# Antibody mutations at an N-acetylmuramoyl-L-alanine amidase interface

Target, N-acetylmuramoyl-L-alanine amidase from Bacillaceae: MNYNTIIIEIHYSAASRGYKKGAFQLRGRKPEYVALQFWKQINKELSYRAELEKVIVEGDQDITQLVKELEIEEWNKSMNDNLPF

Starting antibody Fv, numbered sequentially along each chain: VH: DVQLQESGPSLVKPSQTLSLTCSVTGDSVKGKFWSWIRKFPGNRLEYMGYVISPNLTIYNPSLKSRISITRDTSKNQYYLDLNSVTTEDTATYYCANYTLRYWGQGTLVTVSA VL: DIVLTQSPATLSVTPGNSVSLSCRASQSIEYFLHWYQQKSHESPRLLIKAADTRMSGIPSRFSGSGSGTDFTLSINSVETEDFGMYFCQQGFTDIYTFGGGTKLEIK

A model of the two together, with the target as the first chain:
């Protein structure tokens, strides 16, 4: 079993600038997918509207664009799935 | 504009270690993930793995403990080492970025006595 | 492991006709399916990402569709430059897998 653990930092802006850092087991998932789930959890916990500013893995690997592209792809696919019919 | 170029020997003897270098231009090896893929005779492609950081590399389980992917950010290169090769490791080896948008030209490595 | 099964193994076609290539996954990979073209003595070329998103510079005669387990690459009005191998690849898991390929050849 591959128990690769990845350190993810998410920087965001809401009422003020914030960030959260966590350690996650990949368990066959892609780093950007795990990061997007972490961002979704952060958003659920916030009382204010938040903007994703930066996603850093392993201290210095900036995957912000990967996460944002994945989020856009999810949105585009969900719009098609949510059509009436 | 990202370009990748594989280099290394074209002939390796069984039981030796196959070692390849990927030279990257137009982007920094530091800060991004980088892949190795191989194509066997008969057109079967196998994803070998990718390097995330000096302490985290993701490997195809089919290669077990024979594979190592490392990088040297000062040279803007990353590397493949495949230990204990057999003739079944004869393939064209490609380096590529994480999303497989940019590929090197490929290098044929033949494993033969 | 997620197995991708491509069919047919070989397609013989007269230029100008249209074709469809199939890729089926052994389990749902949602929309994380990508299509590549590889011509003789070249490296693979990404055509379609995420099932249906055509890459910049890819001719509009190429299109992709599907989700879950069943995916299709369509080529309308095949041109002589389109002959070669076509591979699908799943990007759902951290270790990608590829289909066995479909050879597109002149009839």
């Amino acid at each position: 079993m591959n128990y690769n653990t990845i350190i993810i930092e998410i920087h965001y802006s809401a009422a003020s600038r914030g960030y959260k850092k966590g350690a996650f087991q990949l368990r066959g998932r892609k780093p950007e997918y795990v990061a997007l789930q972490f961002w979704k959890q952060i958003n659920k916990e916030l009382s204010y509207r938040a903007e994703l500013e930066k996603v850093i893995v392993e201290g210095d690997q900036d995957i912000t664009q990967l996460v944002k592209e994945l989020e856009i792809e999810e949105w585009n696919k969900s719009m098609n799935d949510n059509l009436p019919f | 504009d990202v370009q990748l170029q594989e280099s290394g020997p074209s002939l390796v003897k069984p039981s030796q270690t196959l070692s390849l270098t990927c030279s990257v231009t137009g982007d920094s090896v530091k800060g991004k993930f980088w892949s190795w893929i191989r194509k066997f005779p008969g057109n079967r492609l196998e994803y070998m793995g990718y390097v995330i950081s000096p302490n985290l590399t993701i490997y195809n389980p089919s290669l077990k403990s024979r594979i190592s992917i490392t990088r040297d950010t000062s040279k803007n290169q990353y590397y493949l080492d495949l230990n204990s090769v057999t003739t079944e490791d004869t393939a064209t080896y490609y380096c590529a970025n994480y999303t497989l948008r940019y590929w090197g030209q490929g290098t044929l490595v033949t494993v033969s006595a | 492991d997620i197995v991708l099964t491509q069919s047919p193994a070989t397609l013989s076609v007269t230029p100008g006709n249209s074709v469809s290539l199939s890729c089926r996954a052994s389990q749902s990979i949602e929309y994380f399916l990508h299509w590549y073209q590889q011509k003789s003595h070249e490296s693979p070329r990404l055509l379609i990402k995420a099932a249906d998103t055509r890459m910049s510079g890819i001719p509009s005669r190429f299109s992709g569709s599907g989700s879950g387990t069943d995916f299709t690459l369509s080529i309308n009005s095949v041109e002589t430059e389109d002959f070669g191998m076509y591979f699908c690849q799943q990007g759902f898991t951290d270790i990608y897998t590829f289909g066995g390929g479909t050879k597109l050849e002149i009839k």

All structures, and all judgments of whether binding rises, falls or holds, are computed rather than measured.

## Light-chain Y31A + F92G

Light-chain Y31 lies against the target's helical E73, E74 and K77, while F92 grazes target K30. Removing both rings is predicted to compromise binding severely. No reliable pose emerges, possibly because the helix loses its aromatic cover.

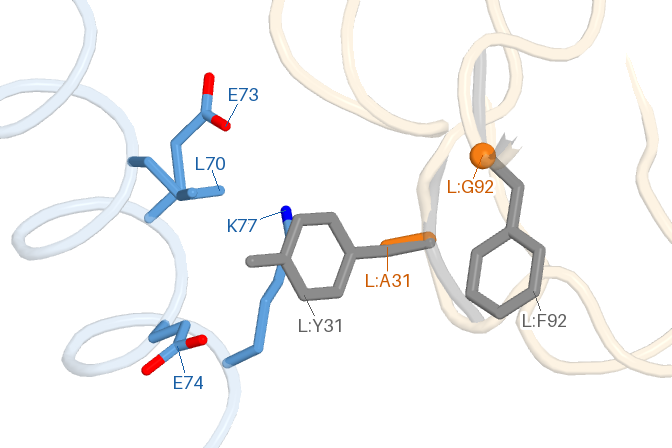
Light-chain Y31A + F92G overlaid on the incumbent's pose (old side chains gray, new orange), with target L70, E73, E74 and K77 (blue). Throughout, dashed lines are the polar contacts of just the one model drawn; the text follows the consensus of the predictions, so the two can differ.

## Heavy-chain K32Q + I58T + Y98Q, light-chain A50D

Heavy-chain K32 and I58 contact target Q61 and N4, Y98 hydrogen-bonds to target E32, and light-chain A50 meets target K77. Introduced into the incumbent, the mutations produce a large predicted loss. Docking is uncertain, and losing the tyrosine is one plausible cause.

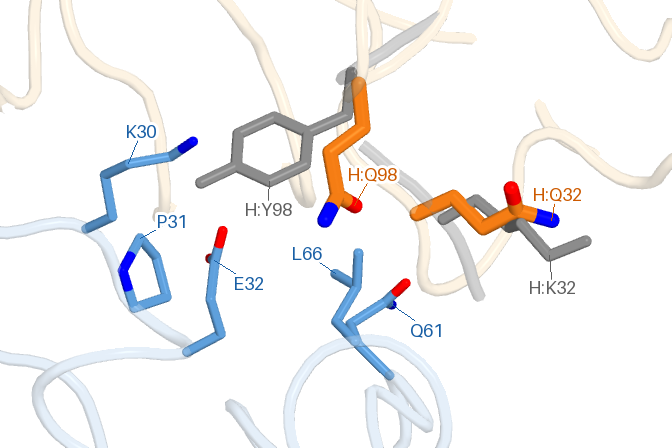
Heavy-chain Y98Q + K32Q overlaid near target K30, E32, Q61 and L66.

## Heavy-chain K32Y + S53R, light-chain Y31N + D52S

Heavy-chain K32 and S53 hydrogen-bond to target Q61 and E58; light-chain Y31 covers the helix, and D52 pairs with target K77. Predicted affinity is badly compromised. No dependable complex forms; arginine may crowd the serine's site, or the missing light-chain ring may matter.

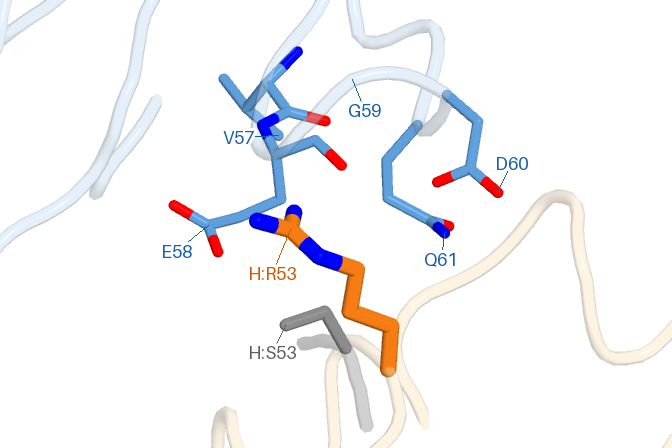
Heavy-chain S53R overlaid near target E58, D60 and Q61.

## Heavy-chain L56F, light-chain D94A

Heavy-chain L56 rests on target N4, I6 and E58, and light-chain D94 bonds backbone to backbone with target G28. In the model, the pair appears to weaken binding greatly. The pose is unresolved, though phenylalanine may fit the leucine's site poorly.

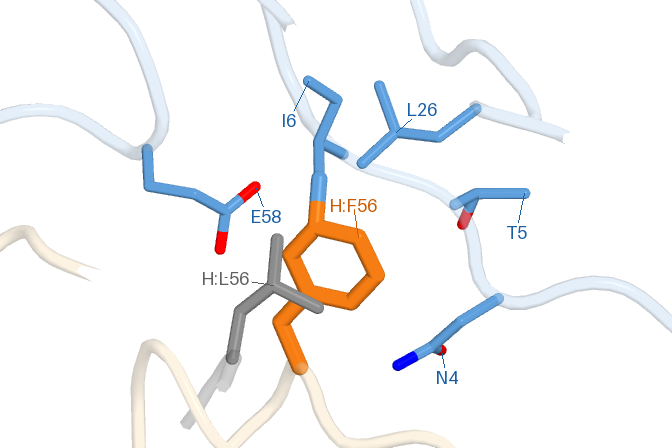
Heavy-chain L56F with target N4, I6, L26 and E58.

## Heavy-chain G31N + L56S

Heavy-chain G31 makes a backbone hydrogen bond to target Q61, and L56 covers target I6. These polar replacements produce a steep loss in computed binding. No trustworthy pose results, perhaps because serine cannot supply leucine's hydrophobic packing.

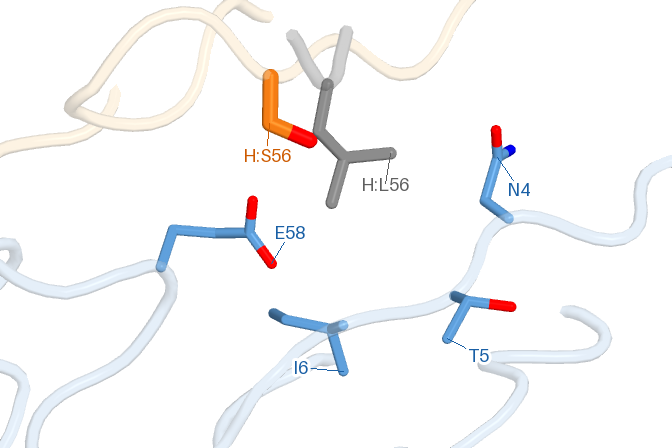
Heavy-chain L56S overlaid near target N4, I6 and E58.

## Light-chain F92D + D94G

Light-chain F92 and D94 adjoin the target loop at K30 and G28. Expected affinity falls sharply. Contacts cannot be assigned, but exchanging a ring for a charge and adding glycine may unsettle CDR-L3.

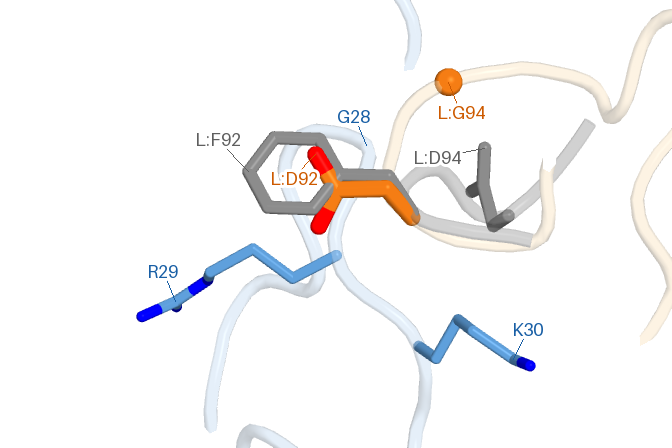
Light-chain F92D + D94G overlaid near target G28, R29 and K30.

## Heavy-chain S53G, light-chain D52Y + F92P + D94T

Heavy-chain S53 bonds to target E58, light-chain D52 pairs with target K77, and light-chain F92 and D94 border the target loop. The combination is predicted to compromise binding. Light-chain T94 keeps the backbone bond to target G28, but the E58 bond and K77 salt bridge disappear, which may contribute.

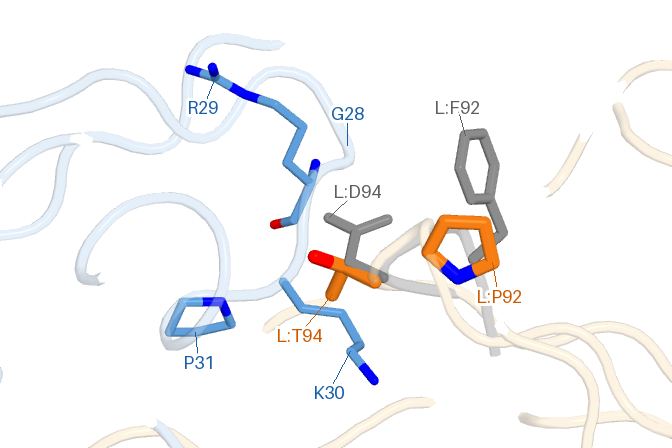
Light-chain F92P + D94T with target G28, R29 and K30.

## Heavy-chain K32Q + S53N, light-chain F92Y + D94Q

The original residues touch target Q61, E58, K30 (lightly) and G28, respectively. Placed in the incumbent, the mutations produce a large modelled loss in binding. Without a credible pose, the cause remains unexplained.

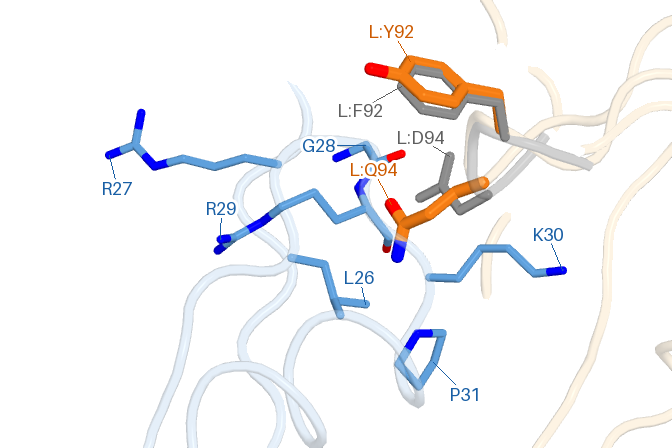
Light-chain F92Y + D94Q overlaid near target G28, R29 and K30.

## Heavy-chain Y98F, light-chain G91R

Heavy-chain Y98 hydrogen-bonds to target E32, and light-chain G91 has a backbone bond to target K30. Computed affinity is severely compromised. Placement is uncertain, but phenylalanine lacks the bonding hydroxyl, and arginine might repel the target lysine.

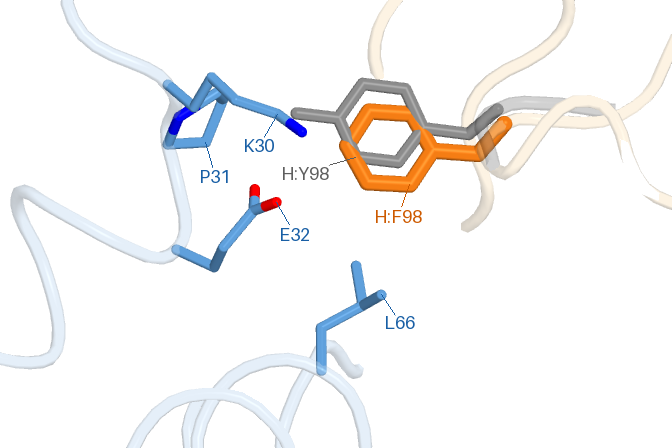
Heavy-chain Y98F overlaid near target K30, E32 and L66.

## Heavy-chain G31N, light-chain Y31F

Heavy-chain G31 bonds to target Q61, and light-chain Y31 lies along the target helix. In the model, this pair appears to boost binding, and the mutant becomes the incumbent. Light-chain F31 keeps the helix contacts, suggesting that the hydroxyl is dispensable, while heavy-chain N31 only brushes target D60, Q61 and D62. These contacts do not explain the gain.

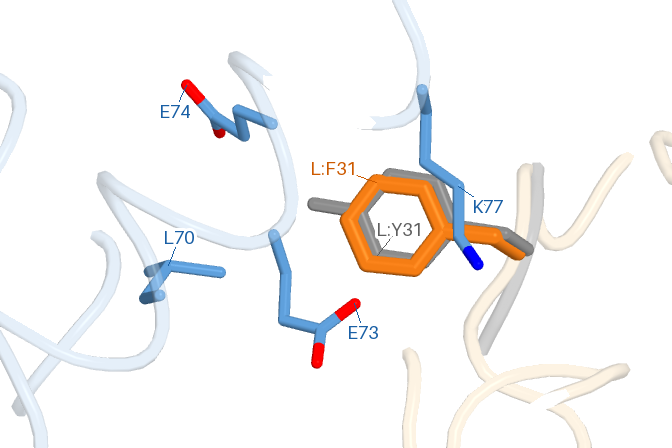
Light-chain Y31F with target L70, E73, E74 and K77.

## Light-chain D94I + Y96D

Light-chain D94 holds target G28, while Y96 packs against and hydrogen-bonds to target K30. Introduced into the incumbent, the mutations produce a predicted gain and are kept. Isoleucine preserves the backbone bond and adds packing against target L26 and R29, and the new aspartate forms a salt bridge with K30. Broader packing, a better-placed negative charge or both probably help.

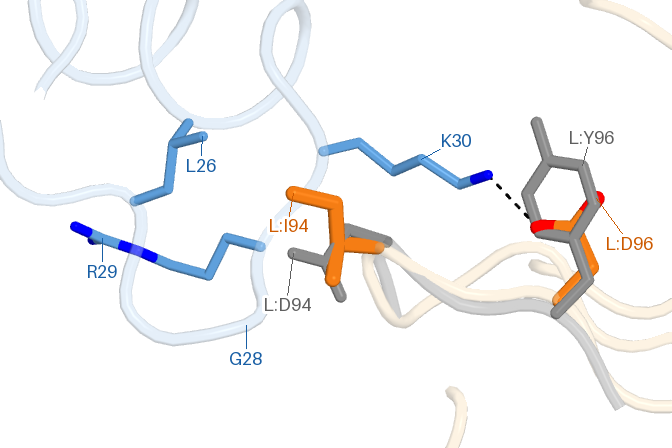
Light-chain D94I + Y96D with target L26, G28, R29 and K30.

## Heavy-chain K32R + F33L

Heavy-chain K32 has a backbone bond to target Q61, and F33 contacts target P31, V57, Q61 and I63. Predicted affinity improves, and both mutations carry forward. The new residues touch only Q61, but heavy-chain K30 and R71 now hydrogen-bond to it, and R71 forms a salt bridge with target D60. The benefit may therefore be indirect, through a reseating of the heavy chain.

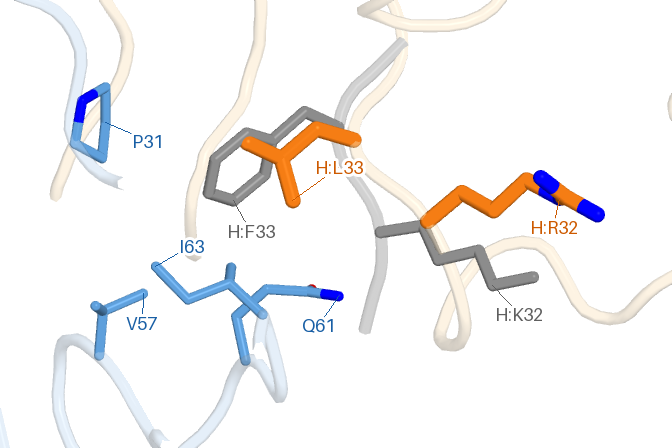
Heavy-chain K32R + F33L with target P31, V57, Q61 and I63.

## Heavy-chain L33N + L56G, light-chain K49V + F92L

The heavy-chain leucines cover target Q61, I6 and E58; light-chain K49 pairs with target E73, and F92 now engages target R29. The set is predicted to impair binding drastically. No convincing pose survives, plausibly because several separate contacts are disturbed together.

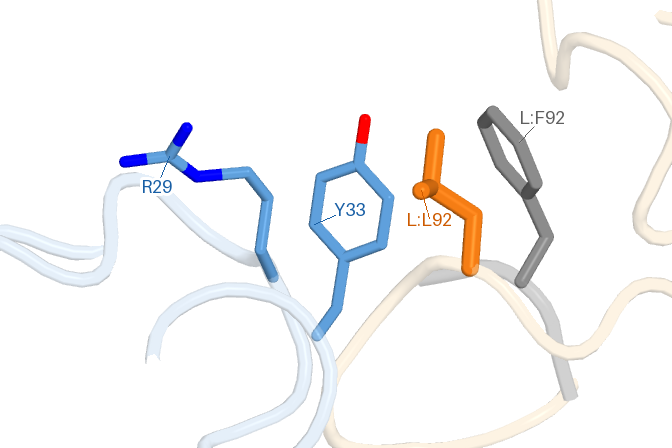
Light-chain F92L with target R29 and Y33.

## Light-chain D52S + G91S

Light-chain D52 forms a salt bridge with target K77, while G91 now scarcely reaches target K30. The serines produce essentially no net change in computed binding and are not adopted. Both make only marginal contact, and new packing elsewhere, on target K30, L70 and E73, may offset the lost bridge.

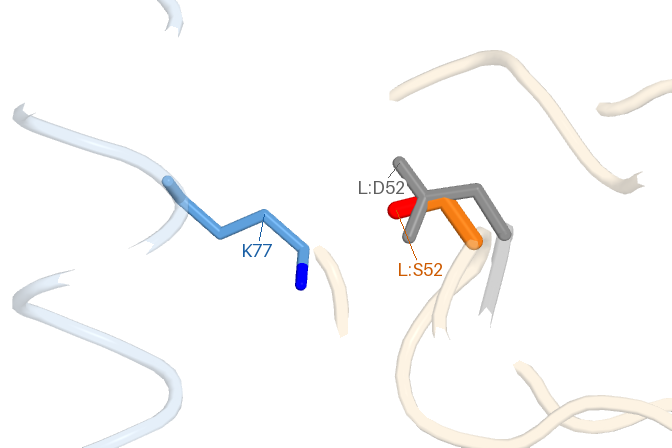
Light-chain D52S with target K77.

## Heavy-chain T57P, light-chain I29V + T53N + G91S

Heavy-chain T57 and light-chain I29 make no lasting target contact, while light-chain T53 and G91 skim target K77 and K30. Expected affinity improves, making this mutant the incumbent. Light-chain N53 hydrogen-bonds to target E73, which loses its bridge to light-chain K49, and S91 makes a backbone bond to target K30. These bonds may help, although the two non-contacting mutations could also contribute by shaping their loops.

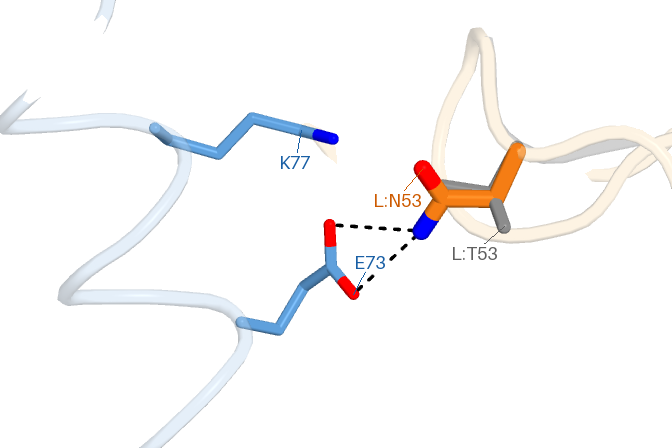
Light-chain T53N with target E73 and K77.

## Heavy-chain L33I, light-chain N53H

Heavy-chain L33 leans on target Q61, and light-chain N53 bonds to target E73. In the model, the pair appears neutral, so the incumbent stays. Both contacts persist, suggesting that these sites tolerate side chains able to do the same job.

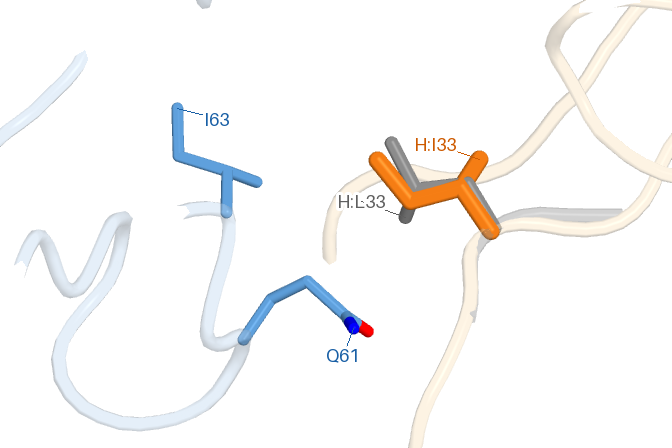
Heavy-chain L33I with target Q61 and I63.

## Light-chain F92R + D96Y

Light-chain F92 packs against target R29 and shares a backbone bond with it, while D96 pairs with target K30. The mutations produce a large predicted loss. Arginine finds no stable contact, and tyrosine hardly reaches K30. Removing an acid and adding a base probably suits this positively charged loop poorly.

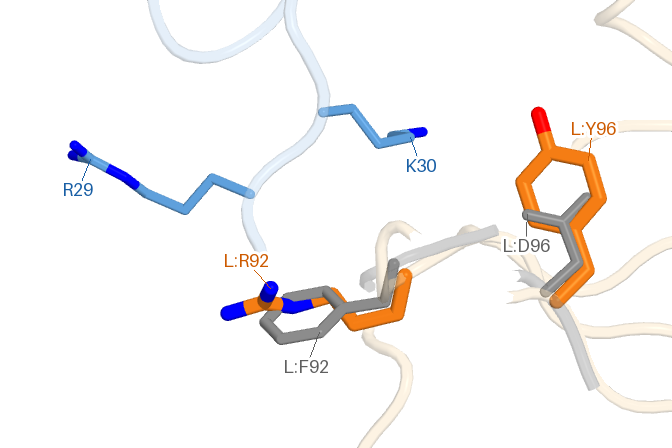
Light-chain F92R + D96Y with target R29 and K30.

## Heavy-chain G31N + K32R + F33L + T57P, light-chain I29V + Y31F + T53N + G91S + D94I + Y96D

The best design, predicted to bind far better than the start, carries these mutations: VH: DVQLQESGPSLVKPSQTLSLTCSVTGDSVKNRLWSWIRKFPGNRLEYMGYVISPNLPIYNPSLKSRISITRDTSKNQYYLDLNSVTTEDTATYYCANYTLRYWGQGTLVTVSA VL: DIVLTQSPATLSVTPGNSVSLSCRASQSVEFFLHWYQQKSHESPRLLIKAADNRMSGIPSRFSGSGSGTDFTLSINSVETEDFGMYFCQQSFTIIDTFGGGTKLEIK

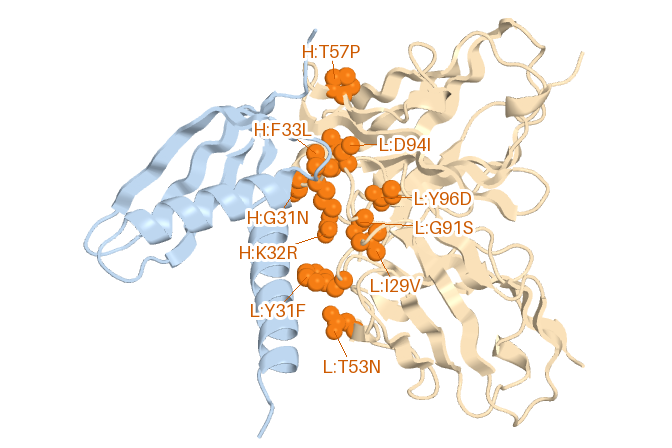
The final complex, with the target pale blue, the binder pale orange and mutated side chains as orange spheres.

At the target loop from L26 to K30, the predictions favor hydrophobic I94, acidic D96 and retained F92 on the light chain, supported by backbone hydrogen bonds from CDR-L3. Along the target helix from L70 to K77, they favor aromatic rings at light-chain positions 31 and 32 and a hydrogen-bonding asparagine or histidine at 53. The light-chain D52 salt bridge seems replaceable in at least one setting.

On the heavy chain, they favor Y98 against target E32, L56 against I6, small polar S53 against E58, leucine or isoleucine at 33 against Q61, and R71 opposite D60.

They disfavor mutants that remove the ring at light-chain 31 or replace light-chain F92 or heavy-chain S53, L56 or Y98. Because every mutant combines mutations, these preferences for individual positions remain inferences.